Changing a minibinder against a DUF3775 protein

The target is a DUF3775 domain-containing protein from Pseudomonadota, possibly a single domain of it: MLTISPEKICFILIKAREFDAKVEPLEEIPGSNPADDRDIEILEDFKDDPTAEELLSAIGSLNVDEQLDLLALLLIGRGDYTAEEWEEARAEAQVMRTDNIADYLMGTPNLGDLLEEGMSAFNLSCEDVNLAHL

The starting binder has 83 residues: SEEERRRFVAVIILRYLFARAEIEAKERGLEHAIPRFFLALHEFIEERPDEDPKTLLEEGDEYFGELLAEAVAEAAERRARRQ

Backbone model:
């Protein structure tokens, strides 16, 4: 069973959705790929926006076991494992672990939706969690 | 801090490369390789913490091209064996 509390997952999920909304235009890549223009847009779009910093800080406040639980939950939400395969997902997360688990999580497209899918696989919903604290 | 800025840049580059990998893999029926692509790309970026962002993105794109070519070649080899 998940060690990280649903309240912490939901806080991360909310921040992840805010971040996902900010980066969606950058992820829609046309047929041509002008890297120079793209680099400028990436930097300018996020220069004064705290959304990425808030998500990174929220994940970084978790201990390593909690971060690995989030990664395993992501693998389940992505469809790599089922909820019944929690031990397998957790073992894979430990093999995948790096010094920067938060970077991997934040780099995953649609992180918020995938975390919600993972929670749903455990019959958890952020509608059932008191979000007033958030 | 400068460390946080480096991580922020790395994360944005990862988002771009992961999205690229997802699109290219789906176009070729290689969805099963997406986790391998993500892990390899993350490792590539993590190993280069001092690289300037434009160069890192360009090198990351080139590296993904290599990963994709290997996956395409593997798929073609399996098809040839089923003749």
């Amino acid at each position: 069973m998940l060690t990280i509390s649903p309240e912490k997952i939901c806080f991360i999920l909310i921040k992840a959705r805010e971040f996902d909304a900010k980066v969606e235009p950058l992820e829609e890549i046309p047929g041509s790929n002008p890297a120079d223009d793209r680099d400028i847009e990436i930097l300018e779009d996020f220069k004064d926006d705290p959304t990425a910093e808030e998500l990174l800080s929220a994940i970084g406040s978790l201990n390593v076991d909690e971060q690995l639980d989030l990664l395993a939950l992501l693998l389940i939400g992505r469809g790599d494992y089922t909820a019944e395969e929690w031990e397998e997902a957790r073992a894979e997360a430990q093999v995948m672990r790096t010094d920067n688990i938060a970077d991997y999580l934040m780099g995953t497209p649609n992180l918020g939706d995938l975390l919600e899918e993972g929670m749903s696989a455990f019959n958890l919903s952020c509608e059932d969690v008191n979000l007033a604290h958030l | 801090s400068e460390e946080e800025r480096r991580r922020f840049v790395a994360v944005i580059i990862l988002r771009y490369l992961f999205a690229r990998a997802e699109i290219e893999a789906k176009e070729r029926g290689l969805e099963h390789a997406i986790p391998r692509f993500f892990l390899a790309l993350h490792e590539f970026i993590e190993e280069r913490p001092d690289e300037d962002p434009k160069t890192l993105l360009e090198e990351g794109d080139e590296y993904f091209g290599e990963l994709l070519a290997e996956a395409v070649a593997e798929a073609a080899e399996r098809r040839a064996r089923r003749q």

The site combines a hydrophobic patch around the target's Phe19, Val23 and Met106 with a helix running from Ala102 to Gly107 and the loop after it. Acidic target residues, including Asp20, Glu27 and Asp103, lie alongside. The binder's first helix sets Phe8, Val11, Ile12, Leu14, Arg15 and Phe18 against this surface. Its second helix approaches the target's Met96 and Tyr104, and its third reaches the loop around Asp36.

Every structure and every verdict on binding here comes from computation, with no experiment behind it. Each variant is compared with the baseline, the best design up to that point.

The first variant, p.Pro35Val, ties with the baseline in silico. Pro35, in the binder's second helix, only grazes the target's Arg78 and Asp80, whereas valine rests against Met96. That hydrophobic pairing brings no clear benefit, and proline stays.

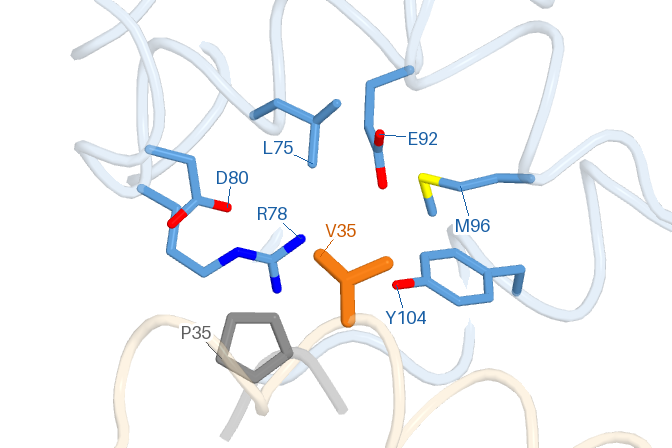
The p.Pro35Val change near target Arg78, Asp80 and Met96, with the old side chain gray, the new one orange and target residues blue. In every panel, a dashed line is a polar contact in that particular model; the discussion ignores those that don't recur across predictions.

With p.Glu46Gln, the calculation again has no preference. The binder's Glu46, further along the second helix, hydrogen-bonds to target Asn100 but sits near the like charge of Asp99. Glutamine makes little contact with either, so the relief from repulsion may cancel against the lost bond. The baseline keeps glutamate.

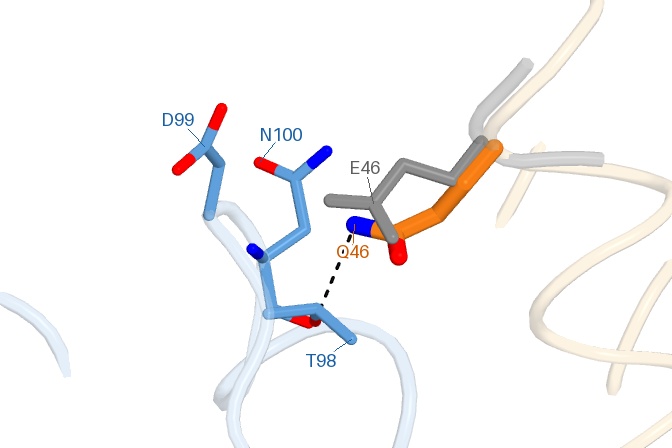
The p.Glu46Gln change beside target Thr98, Asp99 and Asn100.

The p.Arg15Thr variant performs about as well as the baseline in silico. In the first helix, Arg15 lies against the target's Phe19, Val23 and Gly107, forms salt bridges with Asp20 and Glu27, and hydrogen-bonds to the backbone of Met106 and Thr108. Threonine keeps only Val23. New contacts elsewhere, such as binder Tyr16 with target Pro34, may compensate, but they hardly explain why so large a loss costs so little. Arginine remains.

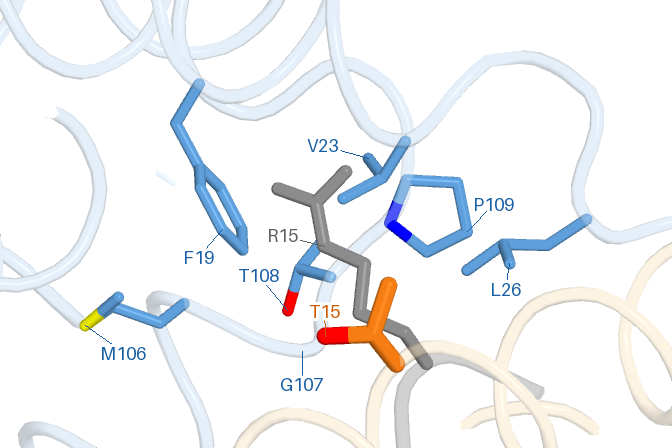
The p.Arg15Thr change among target Phe19, Val23, Met106 and Thr108.

Next, p.Phe38His is disfavored by the calculation. Phe38 extends from the second helix to meet the target's Tyr104, and with histidine there the binder cannot be placed reliably. A smaller, more polar ring is probably a poor substitute at this hydrophobic contact, and the change is dropped.

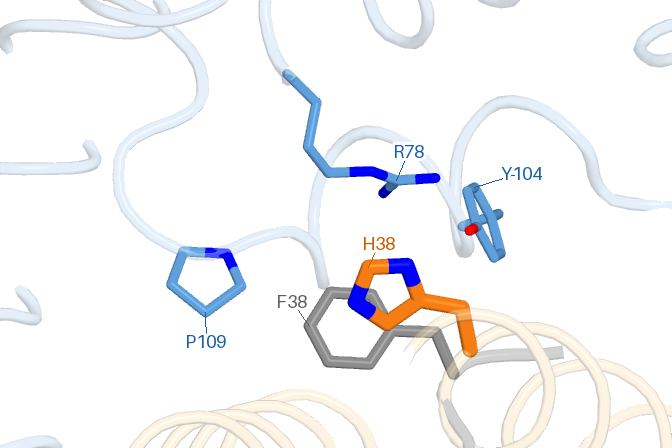
The p.Phe38His variant laid onto the earlier design's pose, near target Arg78, Tyr104 and Pro109.

The p.Phe8Leu variant outperforms the baseline in silico. Phe8, early in the first helix, contacts target Phe46 and Ala52. Leucine keeps Ala52 and trades Phe46 for Glu53 and Leu56, while the binder's Val9, Arg15 and Tyr16 pick up target Lys47, Thr108 and Pro34, respectively. A more compact hydrophobic side chain may let the whole helix settle better. This becomes the baseline.

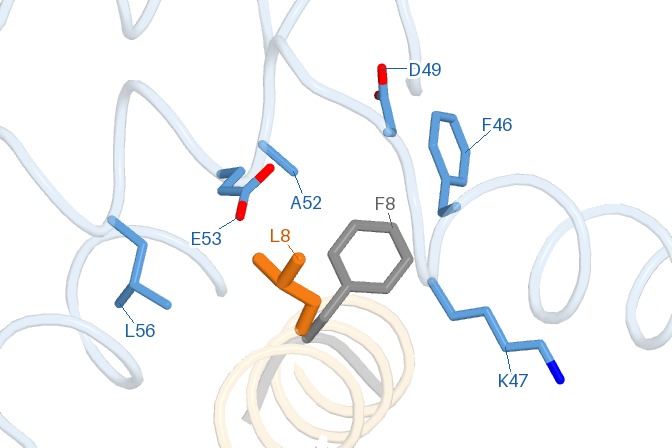
The p.Phe8Leu change among target Phe46, Ala52, Glu53 and Leu56.

Combining p.Val9Trp, p.Leu14Asn and p.Arg20Leu, all in the first helix, gives a variant that underperforms in silico. Tryptophan meets target Lys47 just as valine does. Asparagine only brushes target Asp103 and Gly107, where leucine lies firmly against Asp103, and losing Arg20 removes a hydrogen bond to the backbone of target Gly31. The binder's Ile12 also leaves target Phe19, and its Arg15 loses the salt bridge to Glu27. No single change can be blamed, and none is kept.

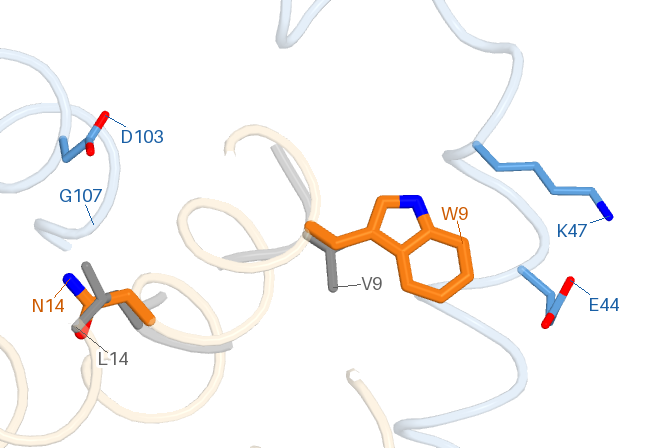
The p.Val9Trp and p.Leu14Asn changes with target Glu44, Lys47, Asp103 and Gly107.

The calculation also disfavors p.Val11Ala, p.Tyr16Pro and p.Phe38Gln together. In the baseline, Val11 contacts the target's Phe19, Asp103 and Met106, Tyr16 contacts Pro34, and Phe38 contacts Tyr104 and Pro109. The variant has no dependable modelled position. Alanine offers less hydrophobic surface, proline tends to disrupt a helix, and glutamine replaces a ring with a polar group. Any of these could contribute, and all are set aside.

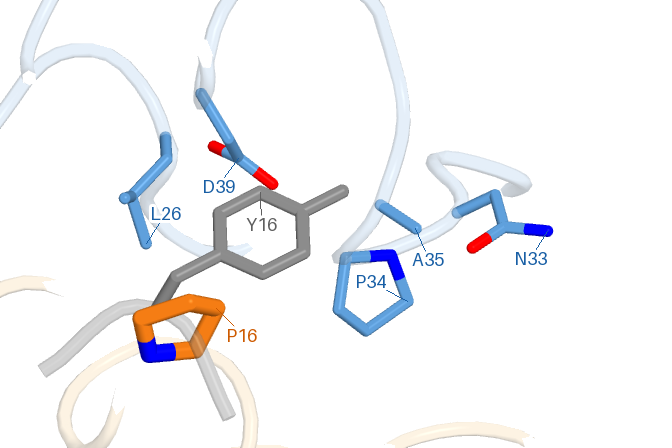
The p.Tyr16Pro change near target Leu26, Pro34 and Asp39.

For p.Tyr16Trp, the computed result is essentially unchanged. The larger ring on the first helix leaves target Pro34 for Leu26, Asp39, Ile42 and Leu43, and hydrogen-bonds to the backbone of Glu24. Meanwhile, binder Arg15 loses its salt bridge to target Glu27. The broader contact yields no net gain, so tyrosine stays.

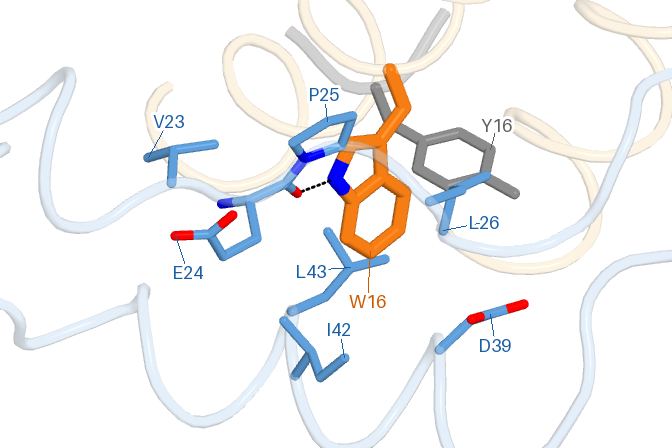
The p.Tyr16Trp change with target Glu24, Leu26, Asp39, Ile42 and Leu43.

At the same position, p.Tyr16Phe comes out level in silico. Phenylalanine also moves from target Pro34 to Leu26, Asp39 and Ile42, and binder His42 loses touch with target Thr98. The position seems to accept any of these aromatic rings, with no need for the hydroxyl. The baseline is unchanged.

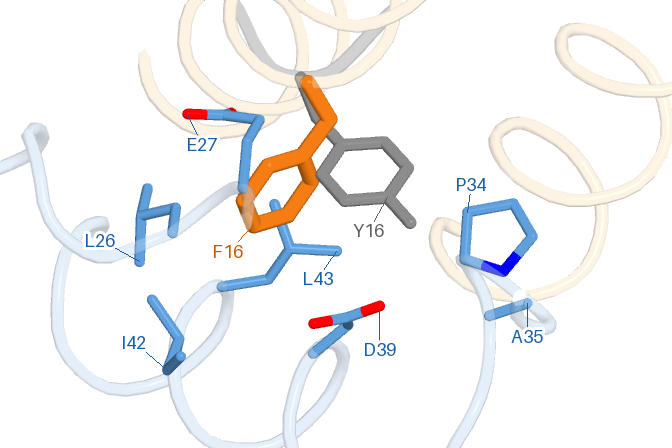
The p.Tyr16Phe change with target Leu26, Pro34, Asp39 and Ile42.

The p.Val11Asn variant is strongly disfavored by the calculation. Val11 sits on the first helix against the target's Phe19, Met106 and Asp103, and asparagine leaves the complex without a trustworthy arrangement. Burying an amide against phenylalanine and methionine would strip away its water without replacing the hydrogen bonds, which likely accounts for the drop. Valine is retained.

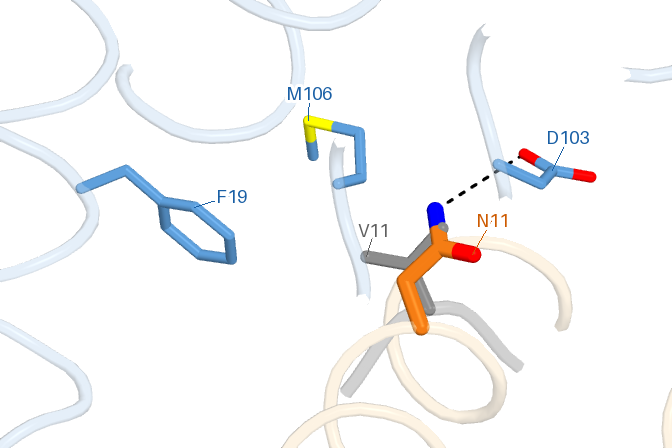
The p.Val11Asn change facing target Phe19, Asp103 and Met106.

Two turns along, p.Phe18Glu underperforms by a wide margin in silico. The binder's Phe18 covers target Tyr104, Gly107 and Pro109, while the glutamate variant cannot be docked with any certainty. This uncharged surface appears to need a nonpolar partner, and the change is discarded.

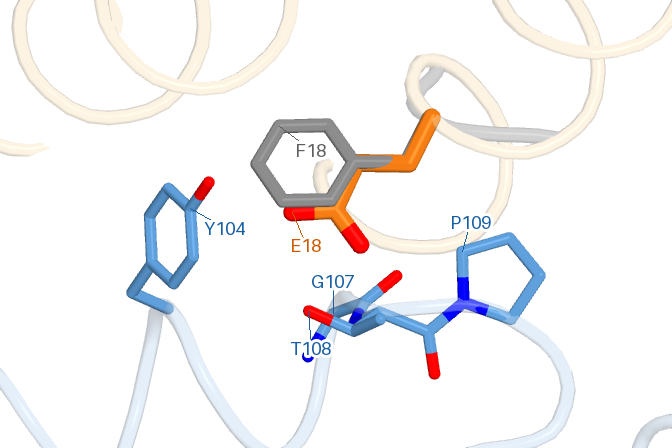
The p.Phe18Glu variant laid onto the earlier design's pose, by target Tyr104, Gly107 and Pro109.

Near the start of the first helix, p.Arg5Tyr is disfavored by the calculation. Arg5 forms a salt bridge with target Asp48, which tyrosine gives up to lean on Lys47. Binder Val9 loses its own contact with that lysine. A positive charge probably suits this acidic edge better, so arginine stays.

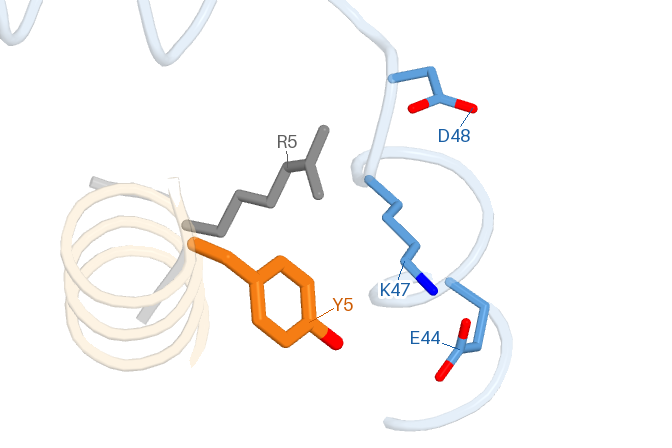
The p.Arg5Tyr change near target Glu44, Lys47 and Asp48.

The p.Phe18Tyr variant underperforms the baseline in silico. Tyrosine keeps the ring's contacts with target Tyr104, Gly107 and Pro109 and adds Thr108, though binder Glu46 loses some contact with target Asn100. The contacts offer no clear explanation. As with glutamate, added polarity may be the problem, and phenylalanine is kept.

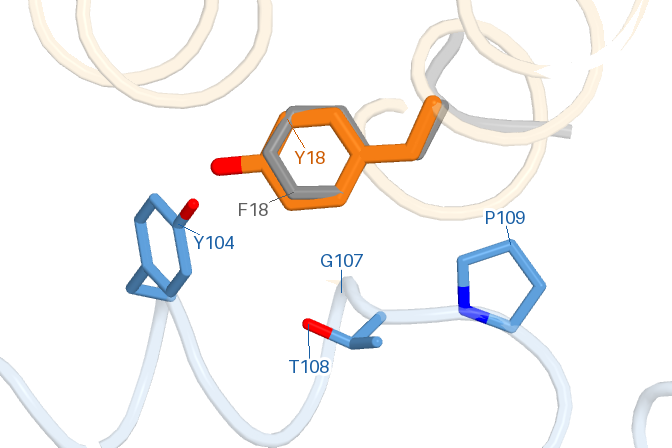
The p.Phe18Tyr change against target Tyr104, Gly107, Thr108 and Pro109.

In the third helix, p.Leu57Glu is disfavored by the calculation. Leucine rests on the target's Pro34, but glutamate only skims Pro34 and Ala35. The first helix shifts its contacts too, with binder Arg5 losing target Asp48 and binder Leu8 losing Glu53. A negative charge is plausibly a poor match for a nonpolar spot on an acidic loop. Leucine remains.

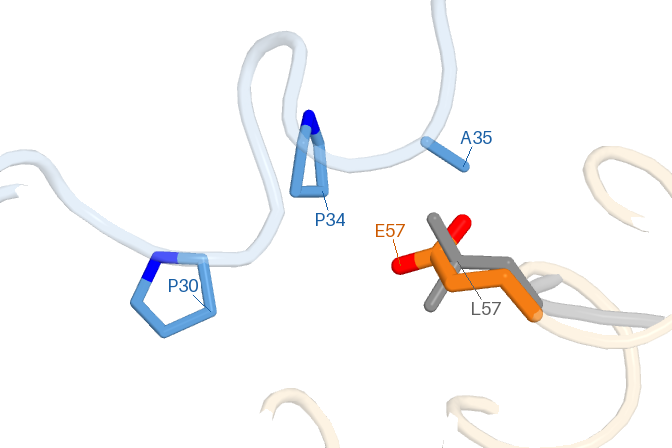
The p.Leu57Glu change, with the old binder laid onto the new pose, near target Pro30, Pro34 and Ala35.

The p.Leu14Gln variant greatly outperforms the baseline in silico. Leu14, in the first helix, lies against target Asp103. Glutamine instead touches Gly107 and hydrogen-bonds to the backbone of Tyr104 and Gly107, at the end of a target helix. These bonds probably drive the gain, even though binder Phe38 slips off target Tyr104 and binder Phe18 off Gly107. The shorter asparagine makes no such bonds in the earlier combined variant, which suggests that reach matters. This is the new baseline.

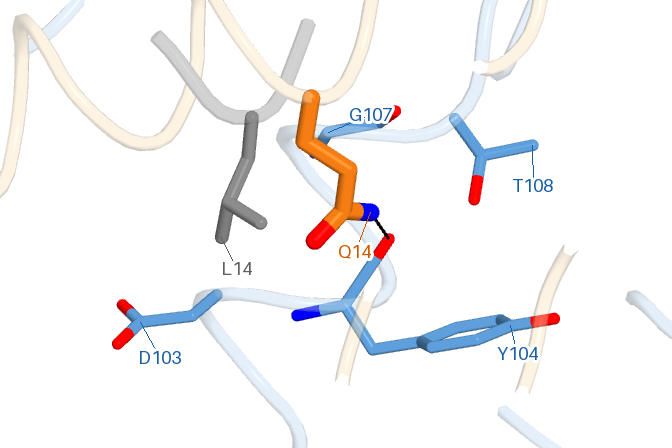
The p.Leu14Gln change beside target Asp103, Tyr104, Gly107 and Thr108.

On that background, p.Phe38Ile is heavily disfavored by the calculation. The binder's Phe38 now lies against target Arg78, whereas isoleucine contacts Tyr104, and binder Arg15 loses target Pro109. This exchange alone does not explain the size of the fall. Taken with histidine, it suggests that the position needs a ring that is both flat and nonpolar. Phenylalanine stays.

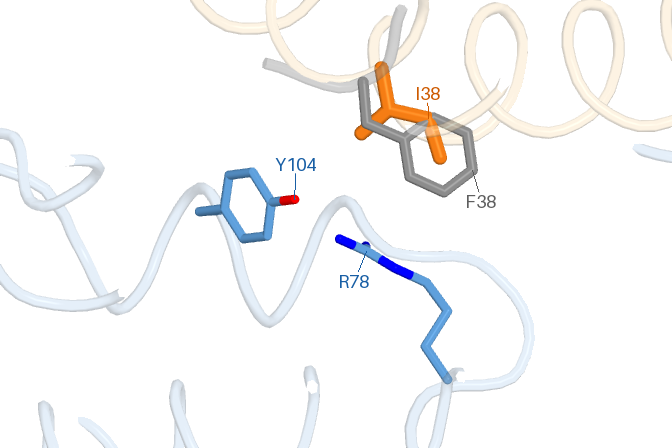
The p.Phe38Ile change with target Arg78 and Tyr104.

Together, p.Val11Ile, p.Pro35Leu and p.Pro53Ala are favored by the calculation. Isoleucine keeps valine's partners on the target, Phe19, Asp103 and Met106, with a little more bulk. Leu35 retains proline's contact with target Asp80 and extends to Leu75 and Glu92. Ala53, in the third helix, stays marginal near target Ile40, which binder Lys54 no longer contacts. Fuller packing may help, but the credit cannot be divided among the changes. All three are carried forward.

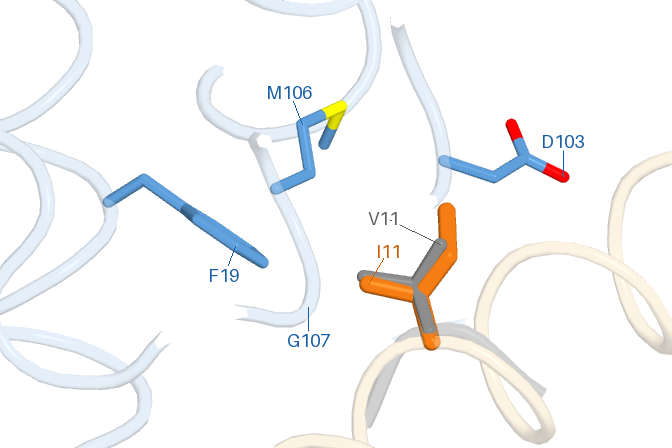
The p.Val11Ile change facing target Phe19, Asp103, Met106 and Gly107.

That variant is the best overall. It carries p.Phe8Leu, p.Val11Ile, p.Leu14Gln, p.Pro35Leu and p.Pro53Ala, far outperforms the starting binder in silico, and has a confidently predicted interface.

The final sequence is: SEEERRRLVAIIIQRYLFARAEIEAKERGLEHAILRFFLALHEFIEERPDEDAKTLLEEGDEYFGELLAEAVAEAAERRARRQ

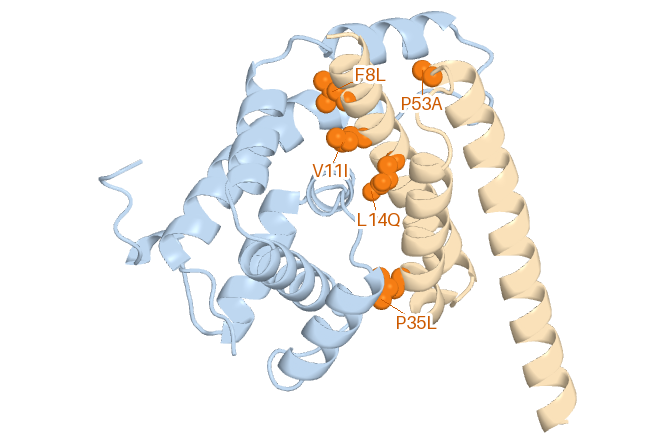
The whole final complex, with the target pale blue, the binder pale orange and side chains that differ from the start as orange spheres.

For this target, the predictions favor a first helix with aliphatic side chains facing Phe19 and its neighbours: leucine at binder position 8, and valine or isoleucine at 11. They favor glutamine at 14, where it can reach the backbone of target Tyr104 and Gly107. Phenylalanine is preferred at both 18 and 38, which in the final model flank target Tyr104 and extend to Pro109 and Arg78, respectively. At the edges, arginine at 5 suits the acidic surroundings, and leucine at 57 suits target Pro34.

Binder position 16 accepts different aromatics, 46 tolerates glutamine, and Arg15 can give way to threonine despite its extensive contacts. Leu35 and Ala53 are supported only as part of a combination. The calculations advise against asparagine at 11, added polarity at 18, histidine or isoleucine at 38, tyrosine at 5 and glutamate at 57. A polar substitution is favored most clearly where the target's backbone offers it hydrogen bonds.